Engineer: The target is a response regulatory domain-containing protein from Pseudobdellovibrionaceae: MVRYIIADDAPFIHEIIKNVMPEGMFEHVGSAYNGLEAIDLVKRTLPDVVFLDFVMPAKSGVEAITEMKQIWPDLKIIGVSTVDNTGIIQMAMRNGMNTFLEKPFTKDTLFEALATVGYVVNSHQKMKESV

The starting antibody Fv, numbered sequentially along each chain, is: VH: EVQLVQSGPELKKPGASVKVSCKASGYTFRYSFINWVRQAPGQGLEWMGWILVKTGKPTYADDFKGRFVFSLDTSVSTAYLQISSLKAEDTAVYYCERVDNFDNWGQGTLVTVSS VL: DIQVTQSPSSLSASVGDRVTITCITSTDEDFTMNWYQQKPGKVPKLLISGASYLLPGVPSRFSGSGSGTDFTLTISSLQPEDVATYYCLQSGEYSSTFGQGTKVEIK

Predicted complex (target, then binder):
Amino acid sequence: MVRYIIADDAPFIHEIIKNVMPEGMFEHVGSAYNGLEAIDLVKRTLPDVVFLDFVMPAKSGVEAITEMKQIWPDLKIIGVSTVDNTGIIQMAMRNGMNTFLEKPFTKDTLFEALATVGYVVNSHQKMKESV
Amino acid sequence: EVQLVQSGPELKKPGASVKVSCKASGYTFRYSFINWVRQAPGQGLEWMGWILVKTGKPTYADDFKGRFVFSLDTSVSTAYLQISSLKAEDTAVYYCERVDNFDNWGQGTLVTVSS
Amino acid sequence: DIQVTQSPSSLSASVGDRVTITCITSTDEDFTMNWYQQKPGKVPKLLISGASYLLPGVPSRFSGSGSGTDFTLTISSLQPEDVATYYCLQSGEYSSTFGQGTKVEIK
Repeated sequence: MVRYIIADDAPFIHEIIKNVMPEGMFEHVGSAYNGLEAIDLVKRTLPDVVFLDFVMPAKSGVEAITEMKQIWPDLKIIGVSTVDNTGIIQMAMRNGMNTFLEKPFTKDTLFEALATVGYVVNSHQKMKESV
Repeated sequence: EVQLVQSGPELKKPGASVKVSCKASGYTFRYSFINWVRQAPGQGLEWMGWILVKTGKPTYADDFKGRFVFSLDTSVSTAYLQISSLKAEDTAVYYCERVDNFDNWGQGTLVTVSS
Repeated sequence: DIQVTQSPSSLSASVGDRVTITCITSTDEDFTMNWYQQKPGKVPKLLISGASYLLPGVPSRFSGSGSGTDFTLTISSLQPEDVATYYCLQSGEYSSTFGQGTKVEIK
């Protein structure tokens, strides 16, 4: 089971992601609603994947990425953001963010982001409907 | 395996144009940045700018606004650097680099501008 | 308009020596600092990201430190394979800037 966490201050984003993720392949192991909680959650759970809203505020997002990678170098970080801040996205990627998922996202773009970090979703798997 | 494969060396006269290609493979091209970096013979590295593949939006360093144009052909996962009105001082190796923390560079393309 | 001043421009040291290379930026505003190694005839190689994160596979004798405007790459015990030119890269929201480079040689 691929273990993942969600770090976003908007509770509905957590529900959208959980509803889309294939339950037979992925296990939700925690949610964080700010950057400090996210870092602590990585320490406690050592997940395979984090969905991280690094735009809130963008500066603390890049610092959180660096700290998460120092704690858990094998962590895959999918930044969840708009693409309006291309320079900030680049800074995040240079510091360990593995890819990004543009808001708003679909099931297909979420699965593409997972594939980018090495987790290909099996098309025969049963999963909940997305929004 | 991530690879960036650049086009071969170019010999040009002043005033001509050149287009360097950088073909990417082994990763999702759409969600990446490509940097362009110049190194003149015996000189240091110079950042020229970047392009976000998903939007095609380039950002240029101040010294590279004008004659230097970044572009993409996403159908073949390729980034391009075009240099117009070539000058002798444009003689350099031109690198493409995929922005990440795993350090993916093209092999470099030597462009020589001489009369 | 961000400037990065890297020093020294060159140095020569013996095997086993501690080597320190510095980059000073013209701004303390938000950016990241990376360090690259370029051996003669080779493409650049990223050693350190985010000022202090050592990339996987990079020898532990390399370390990075610093904050604000002052950043340092240290080689704790210089080895023959470390003969190269080293560059810092300051990356900000709107631009990136390489330092001028430091050529490291064995005495």

Analyst: All structures and outcomes here are model predictions, not experimental measurements.

Engineer: What happens with heavy-chain Arg30 to Lys? This CDR-H1 arginine forms a salt bridge with the target's Glu112.

Analyst: The replacement is computed to be favorable, and the candidate becomes the parent sequence. Lysine keeps the salt bridge, so the contacts don't explain the gain.

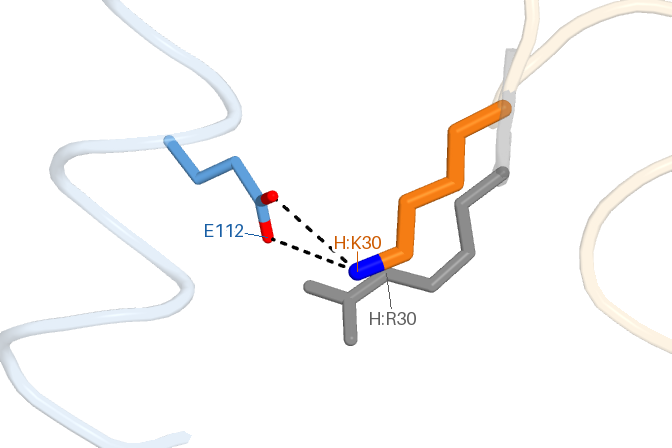
Heavy-chain Arg30 to Lys beside Glu112, with the old side chain gray, the new one orange and target residues blue. Only one of the repeated predictions is pictured each time, with dashes for its possible hydrogen bonds; a bond that most other predictions lack is treated as absent in the text.

Engineer: How about heavy-chain Glu97 to Gly with light-chain Ser52 to Leu? Glu97, in CDR-H3, pairs with the target's Arg94, while Ser52, in CDR-L2, has no consistent contact.

Analyst: That candidate scores far below the parent sequence, and the model cannot place it reliably on the target. Losing the acid that balances Arg94 is a plausible cause, though the leucine may contribute.

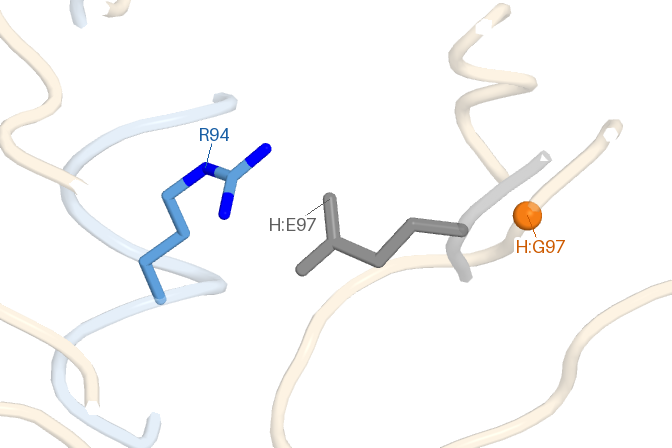
Heavy-chain Glu97 to Gly, with the target's Arg94.

Engineer: And heavy-chain Phe33 to Met with Trp50 to Ile? Phe33 lies against the target's Thr86, Ile89, Gln90 and Met93. Trp50, in CDR-H2, hydrogen-bonds to Thr86 and covers Gly87 and Gln90.

Analyst: The pair is computed to be unfavorable. Met33 no longer reaches Met93, and Ile50 touches Thr86 and Gln90 without the hydrogen bond or the Gly87 contact. Removing both aromatics may leave this helix poorly covered, but their effects can't be separated.

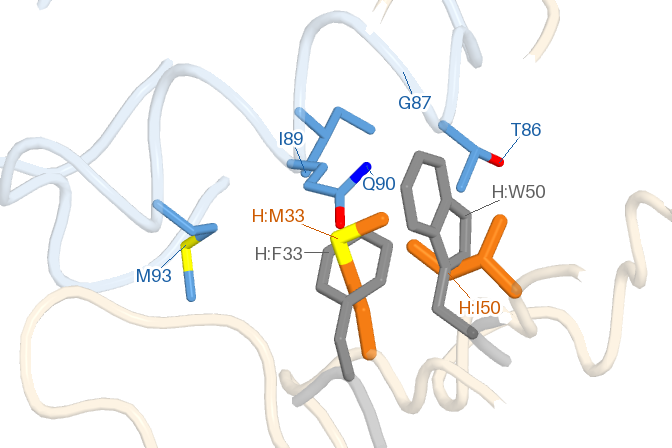
Heavy-chain Phe33 to Met and Trp50 to Ile, with the target's Thr86, Gly87, Ile89, Gln90 and Met93.

Engineer: In CDR-L3, light-chain Glu93 hydrogen-bonds to the target's Asn85 and touches Ile88. What does Glu93 to Tyr do?

Analyst: It scores below the parent sequence. Tyrosine rests on Ile88 and Met91 but leaves Asn85, and new contacts elsewhere don't compensate. A large, rigid ring may fit poorly at the start of this helix.

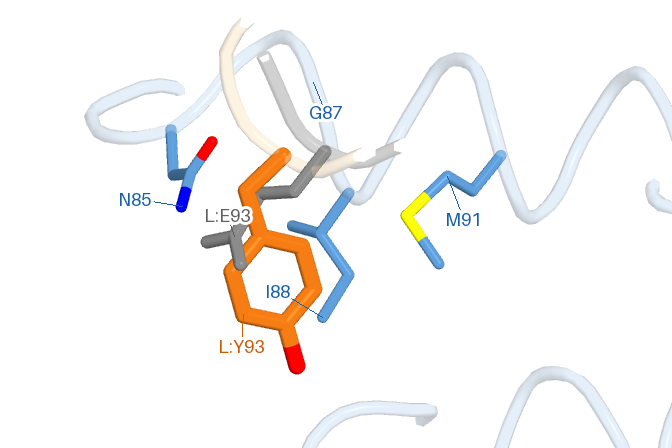
Light-chain Glu93 to Tyr, with the target's Asn85, Ile88 and Met91.

Engineer: Take heavy-chain Tyr31 to Phe with light-chain Tyr53 to His. Tyr31 packs against the target's Phe100 and Glu112 and hydrogen-bonds to the latter. Tyr53 makes no lasting contact in this parent sequence.

Analyst: Together they are computed to be unfavorable. Phe31 keeps the packing and adds Thr116, but has no hydroxyl for Glu112. His53 only grazes the target's Thr66 and Gln70, and heavy-chain Phe33 loses Met93. The missing hydrogen bond is a likely cost, although it isn't isolated.

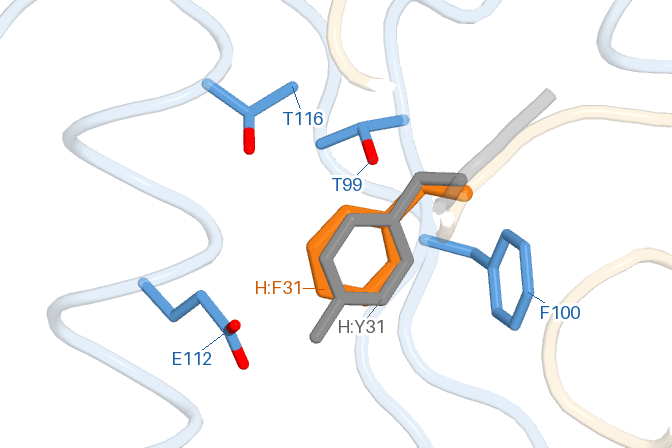
Heavy-chain Tyr31 to Phe, with the target's Phe100, Glu112 and Thr116.

Engineer: Light-chain Asn34, in CDR-L1, only brushes the target's Arg94. What about Asn34 to Asp?

Analyst: The candidate scores level with the parent sequence, which stays. Aspartate does form a salt bridge with Arg94. Heavy-chain Glu97 already pairs with that arginine, so another acid may add little.

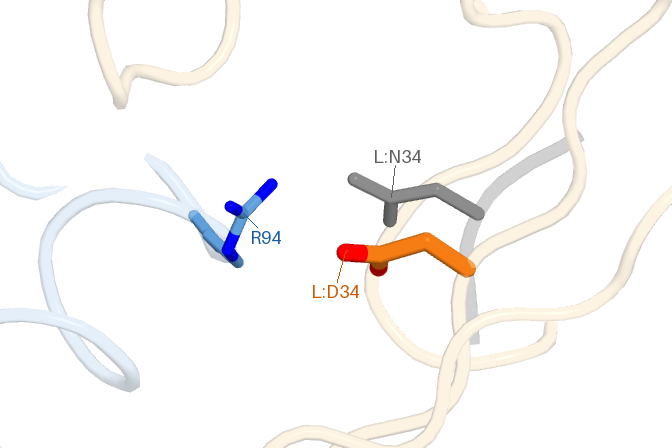
Light-chain Asn34 to Asp, with the target's Arg94.

Engineer: What of heavy-chain Tyr31 to Thr with light-chain Gly92 to Leu? Tyr31 has its Phe100 and Glu112 contacts, and Gly92 skims the target's Gly87 and Met91.

Analyst: This is computed to be strongly unfavorable, with no dependable bound arrangement. Threonine is probably too short to do the tyrosine's job, and leucine may crowd the target or distort CDR-L3. Either could be responsible.

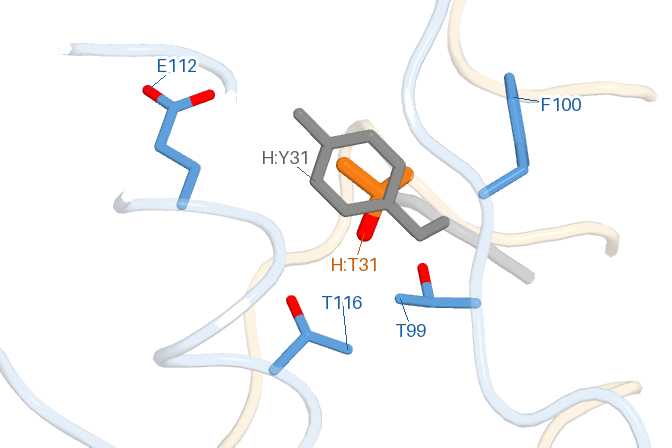
Heavy-chain Tyr31 to Thr, with the target's Phe100, Glu112 and Thr116.

Engineer: How does heavy-chain Trp50 to Phe fare alone? The tryptophan meets the target's Thr86, Gly87 and Gln90.

Analyst: It is computed to be about neutral, so Trp50 stays. Phenylalanine packs against Thr86 and Gln90 without the Thr86 hydrogen bond. Heavy-chain Asn35 loses its bond to Gln90, while the light chain gains contacts with the target's Val62 and Asn95. A smaller aromatic seems adequate in this setting.

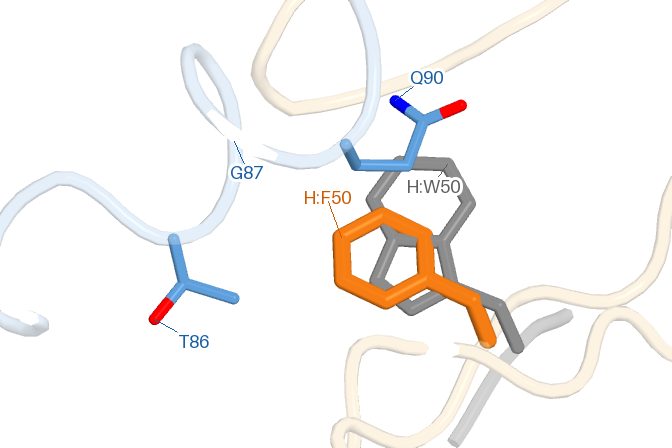
Heavy-chain Trp50 to Phe, with the target's Thr86, Gly87 and Gln90.

Engineer: Heavy-chain Lys54, in CDR-H2, lies on the target's Phe100 and forms a salt bridge with Glu102. What comes of Lys54 to Tyr?

Analyst: The candidate scores far above the parent sequence and takes its place. Tyrosine packs against Val83, Phe100 and Glu102 and hydrogen-bonds to Glu102, though heavy-chain Asn35 loses its bond to Gln90. The ring probably covers this hydrophobic patch better than lysine while still giving the acid a partner.

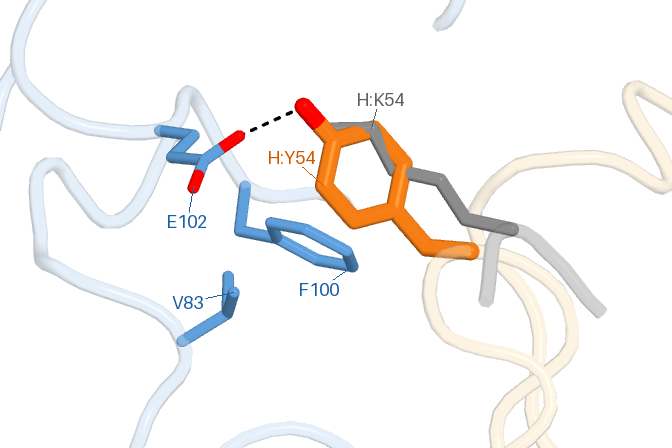
Heavy-chain Lys54 to Tyr, with the target's Val83, Phe100 and Glu102.

Engineer: And heavy-chain Glu97 to Arg, where the glutamate pairs with the target's Arg94?

Analyst: That scores far below the parent sequence. A positive charge now sits close to Arg94, which also loses its hydrogen bond with light-chain Tyr36. Trading attraction for repulsion is the likely cause, consistent with the result for the glycine candidate.

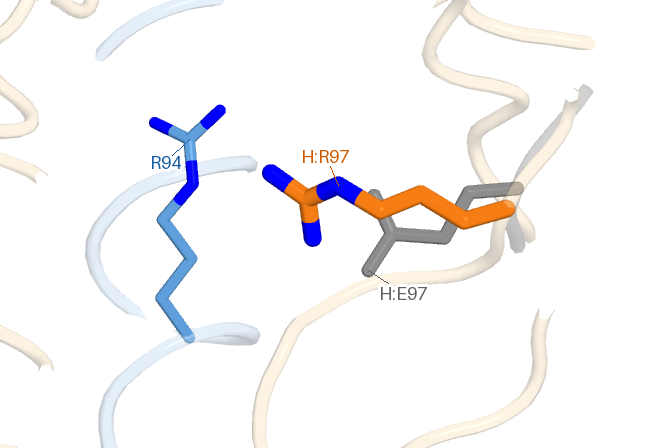
Heavy-chain Glu97 to Arg, with the target's Arg94.

Engineer: What about heavy-chain Tyr54 to Phe? The tyrosine covers the target's Val83 and Phe100 and bonds to Glu102.

Analyst: The replacement is computed to be unfavorable. Phenylalanine packs against the same residues but cannot hydrogen-bond to Glu102, which suggests that the hydroxyl is part of tyrosine's advantage.

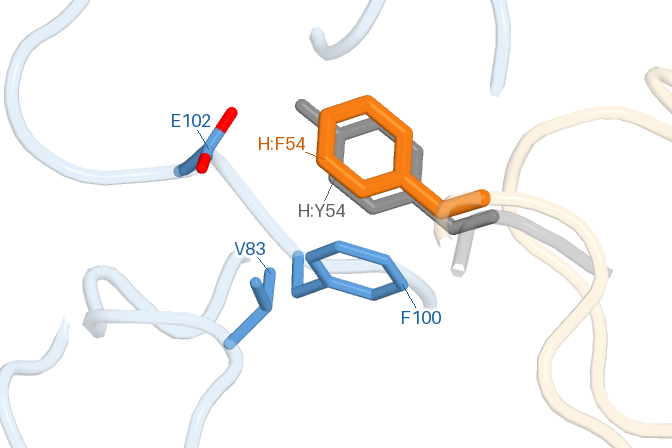
Heavy-chain Tyr54 to Phe, with the target's Val83, Phe100 and Glu102.

Engineer: Consider heavy-chain Thr55 to Ser with light-chain Asp30 to Gln. Thr55 just reaches the target's Val83, and Asp30 rests against Lys59.

Analyst: They score about even with the parent sequence and aren't kept. Ser55 has no stable contact, while Gln30 hydrogen-bonds to the target's Ser60 and touches Met91. These positions may be tolerant, or the effects may cancel.

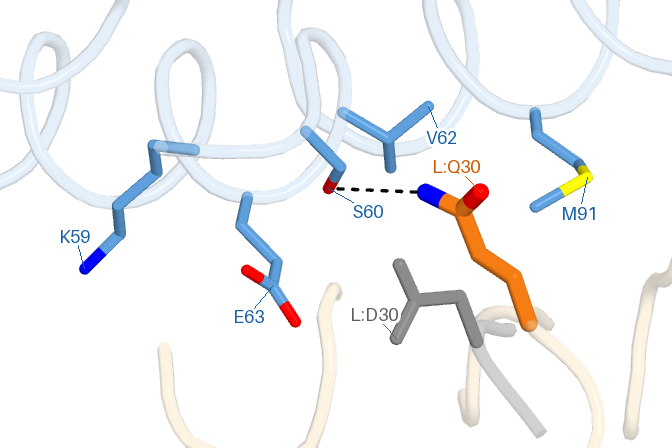
Light-chain Asp30 to Gln, with the target's Lys59, Ser60 and Met91.

Engineer: How about heavy-chain Phe33 to Ile with light-chain Asn34 to Arg? Phe33 meets the target's Thr86, Ile89, Gln90 and Met93, and Asn34 hardly contacts Arg94.

Analyst: This pair is computed to be favorable and gives the new parent sequence. Ile33 keeps all but Met93. Arg34 packs against Arg94 despite their like charges, and light-chain Tyr36 loses its bond there. Heavy-chain Trp50 gains packing on Thr86, and light-chain Phe31 on the target's Val62 and Glu63. A compact, branched residue at 33 may seat the helix better, but this candidate can't assign the credit.

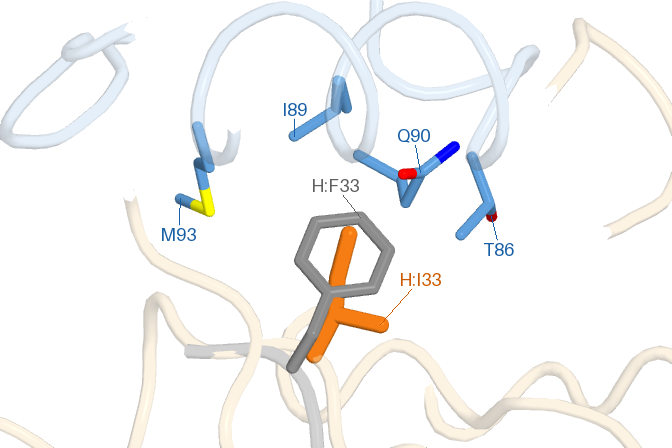
Heavy-chain Phe33 to Ile, with the target's Thr86, Ile89, Gln90 and Met93.

Engineer: What follows from heavy-chain Lys30 to Pro with Leu52 to Gly? Lys30 pairs with the target's Glu112, and Leu52 touches Thr86 and Phe100.

Analyst: The candidate scores far below the parent sequence, and its placement on the target is uncertain. It gives up both a charge partner and a hydrophobic side chain, and proline or glycine could also reshape the loops.

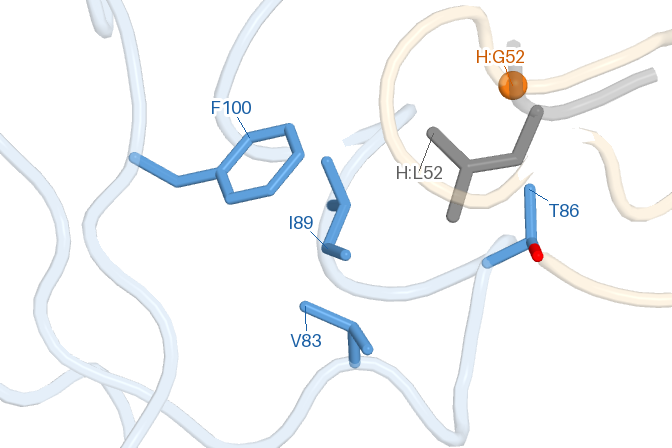
Heavy-chain Leu52 to Gly, overlaid on the parent sequence's pose, with the target's Val83, Thr86, Ile89 and Phe100.

Engineer: And heavy-chain Trp50 to Phe with Tyr54 to Trp? Trp50 covers the target's Thr86, Gly87 and Gln90, while Tyr54 meets Val83, Phe100 and Glu102.

Analyst: The combination is computed to be highly unfavorable. Phe50 retains only Gln90, and Trp54 lies on Ile89 and Phe100, away from Val83 and Glu102. Heavy-chain Ile33 also loses Thr86, and Leu52 loses Phe100. Since Phe50 is neutral in an earlier parent sequence, the bulky Trp54 is the stronger suspect, though Phe50 may behave differently beside Ile33.

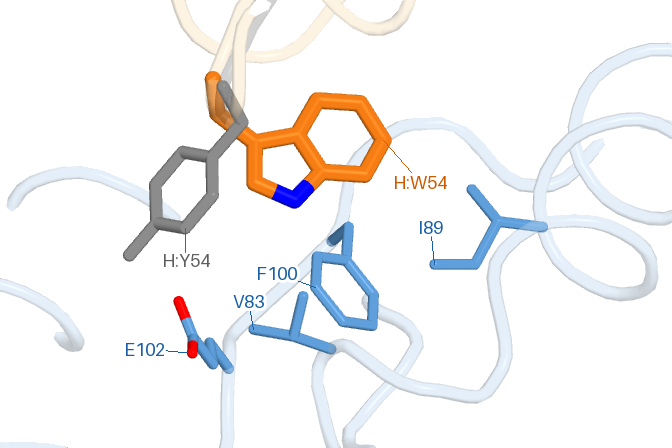
Heavy-chain Tyr54 to Trp, with the target's Val83, Ile89, Phe100 and Glu102.

Engineer: What about light-chain Arg34 to Asn with Glu93 to Leu? Arg34 lies against the target's Arg94, and Glu93 bonds to Asn85 and touches Ile88.

Analyst: The result is computed to be roughly neutral, so the parent sequence stands. Asn34 scarcely meets Arg94, and light-chain Tyr36 regains its bond there. Leu93 packs against Ile88 and Met91 and makes a backbone hydrogen bond with Gly87. The Asn85 bond thus looks dispensable, and leucine may fit where tyrosine is too bulky.

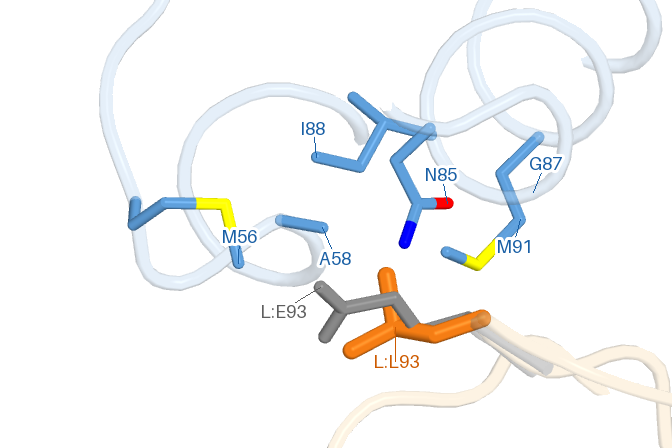
Light-chain Glu93 to Leu, with the target's Asn85, Gly87, Ile88 and Met91.

Engineer: And light-chain Arg34 to Ser alone, where the arginine presses against the target's Arg94?

Analyst: It scores on a par with the parent sequence and isn't adopted. Serine makes only a faint contact with Arg94. Light-chain Tyr36 again bonds to that arginine, while light-chain Phe31 loses Val62 and Glu63. Arg34 appears unnecessary, which points indirectly to heavy-chain Ile33 as the source of their joint gain.

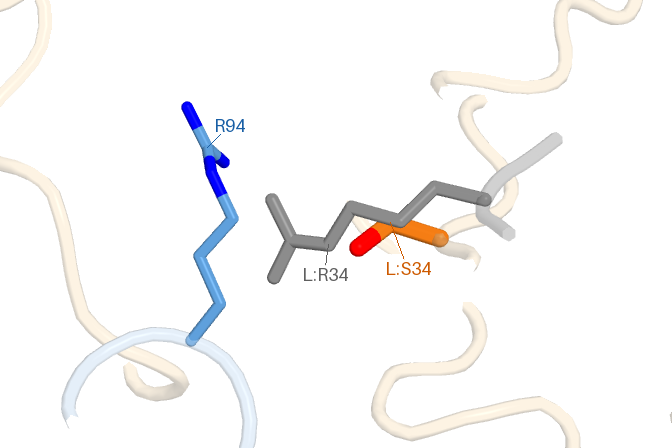
Light-chain Arg34 to Ser, with the target's Arg94.

Engineer: Which design is the best overall?

Analyst: The one carrying heavy-chain Arg30 to Lys, Phe33 to Ile and Lys54 to Tyr, plus light-chain Asn34 to Arg. It scores far above the start and has a confidently predicted interface: VH: EVQLVQSGPELKKPGASVKVSCKASGYTFKYSIINWVRQAPGQGLEWMGWILVYTGKPTYADDFKGRFVFSLDTSVSTAYLQISSLKAEDTAVYYCERVDNFDNWGQGTLVTVSS VL: DIQVTQSPSSLSASVGDRVTITCITSTDEDFTMRWYQQKPGKVPKLLISGASYLLPGVPSRFSGSGSGTDFTLTISSLQPEDVATYYCLQSGEYSSTFGQGTKVEIK

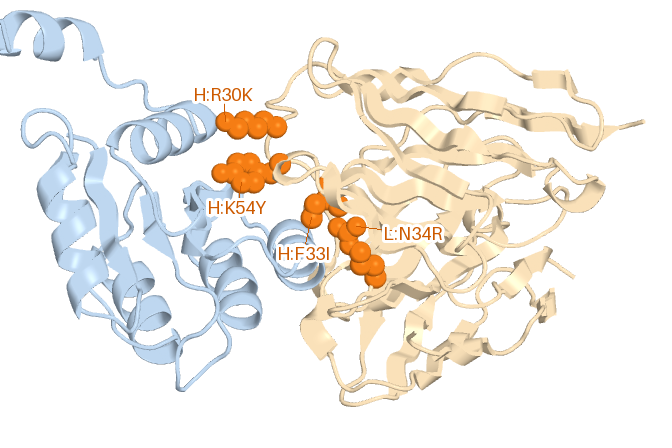
The final complex, with the target pale blue, the binder pale orange and side chains that differ from the start as orange spheres.

Engineer: What does this target want from a binder?

Analyst: The predictions favor an acid at heavy-chain 97 for the target's Arg94, and tyrosine at heavy-chain 54 to cover Val83 and Phe100 while hydrogen-bonding to Glu102. Facing the target's Glu112, they prefer lysine to arginine at heavy-chain 30. Evidence from paired replacements also supports heavy-chain Tyr31 and Leu52 around the target's Phe100, and heavy-chain Ile33 with an aromatic at 50 against the helix bearing Gln90.

Light-chain 34 tolerates varied side chains, and an added salt bridge there brings no predicted gain. The predictions argue against a positive charge at heavy-chain 97, removing the hydroxyl at heavy-chain 54, and tyrosine at light-chain 93. Less certainly, they disfavor tryptophan at heavy-chain 54 and cutting back the side chains that surround the target's Phe100.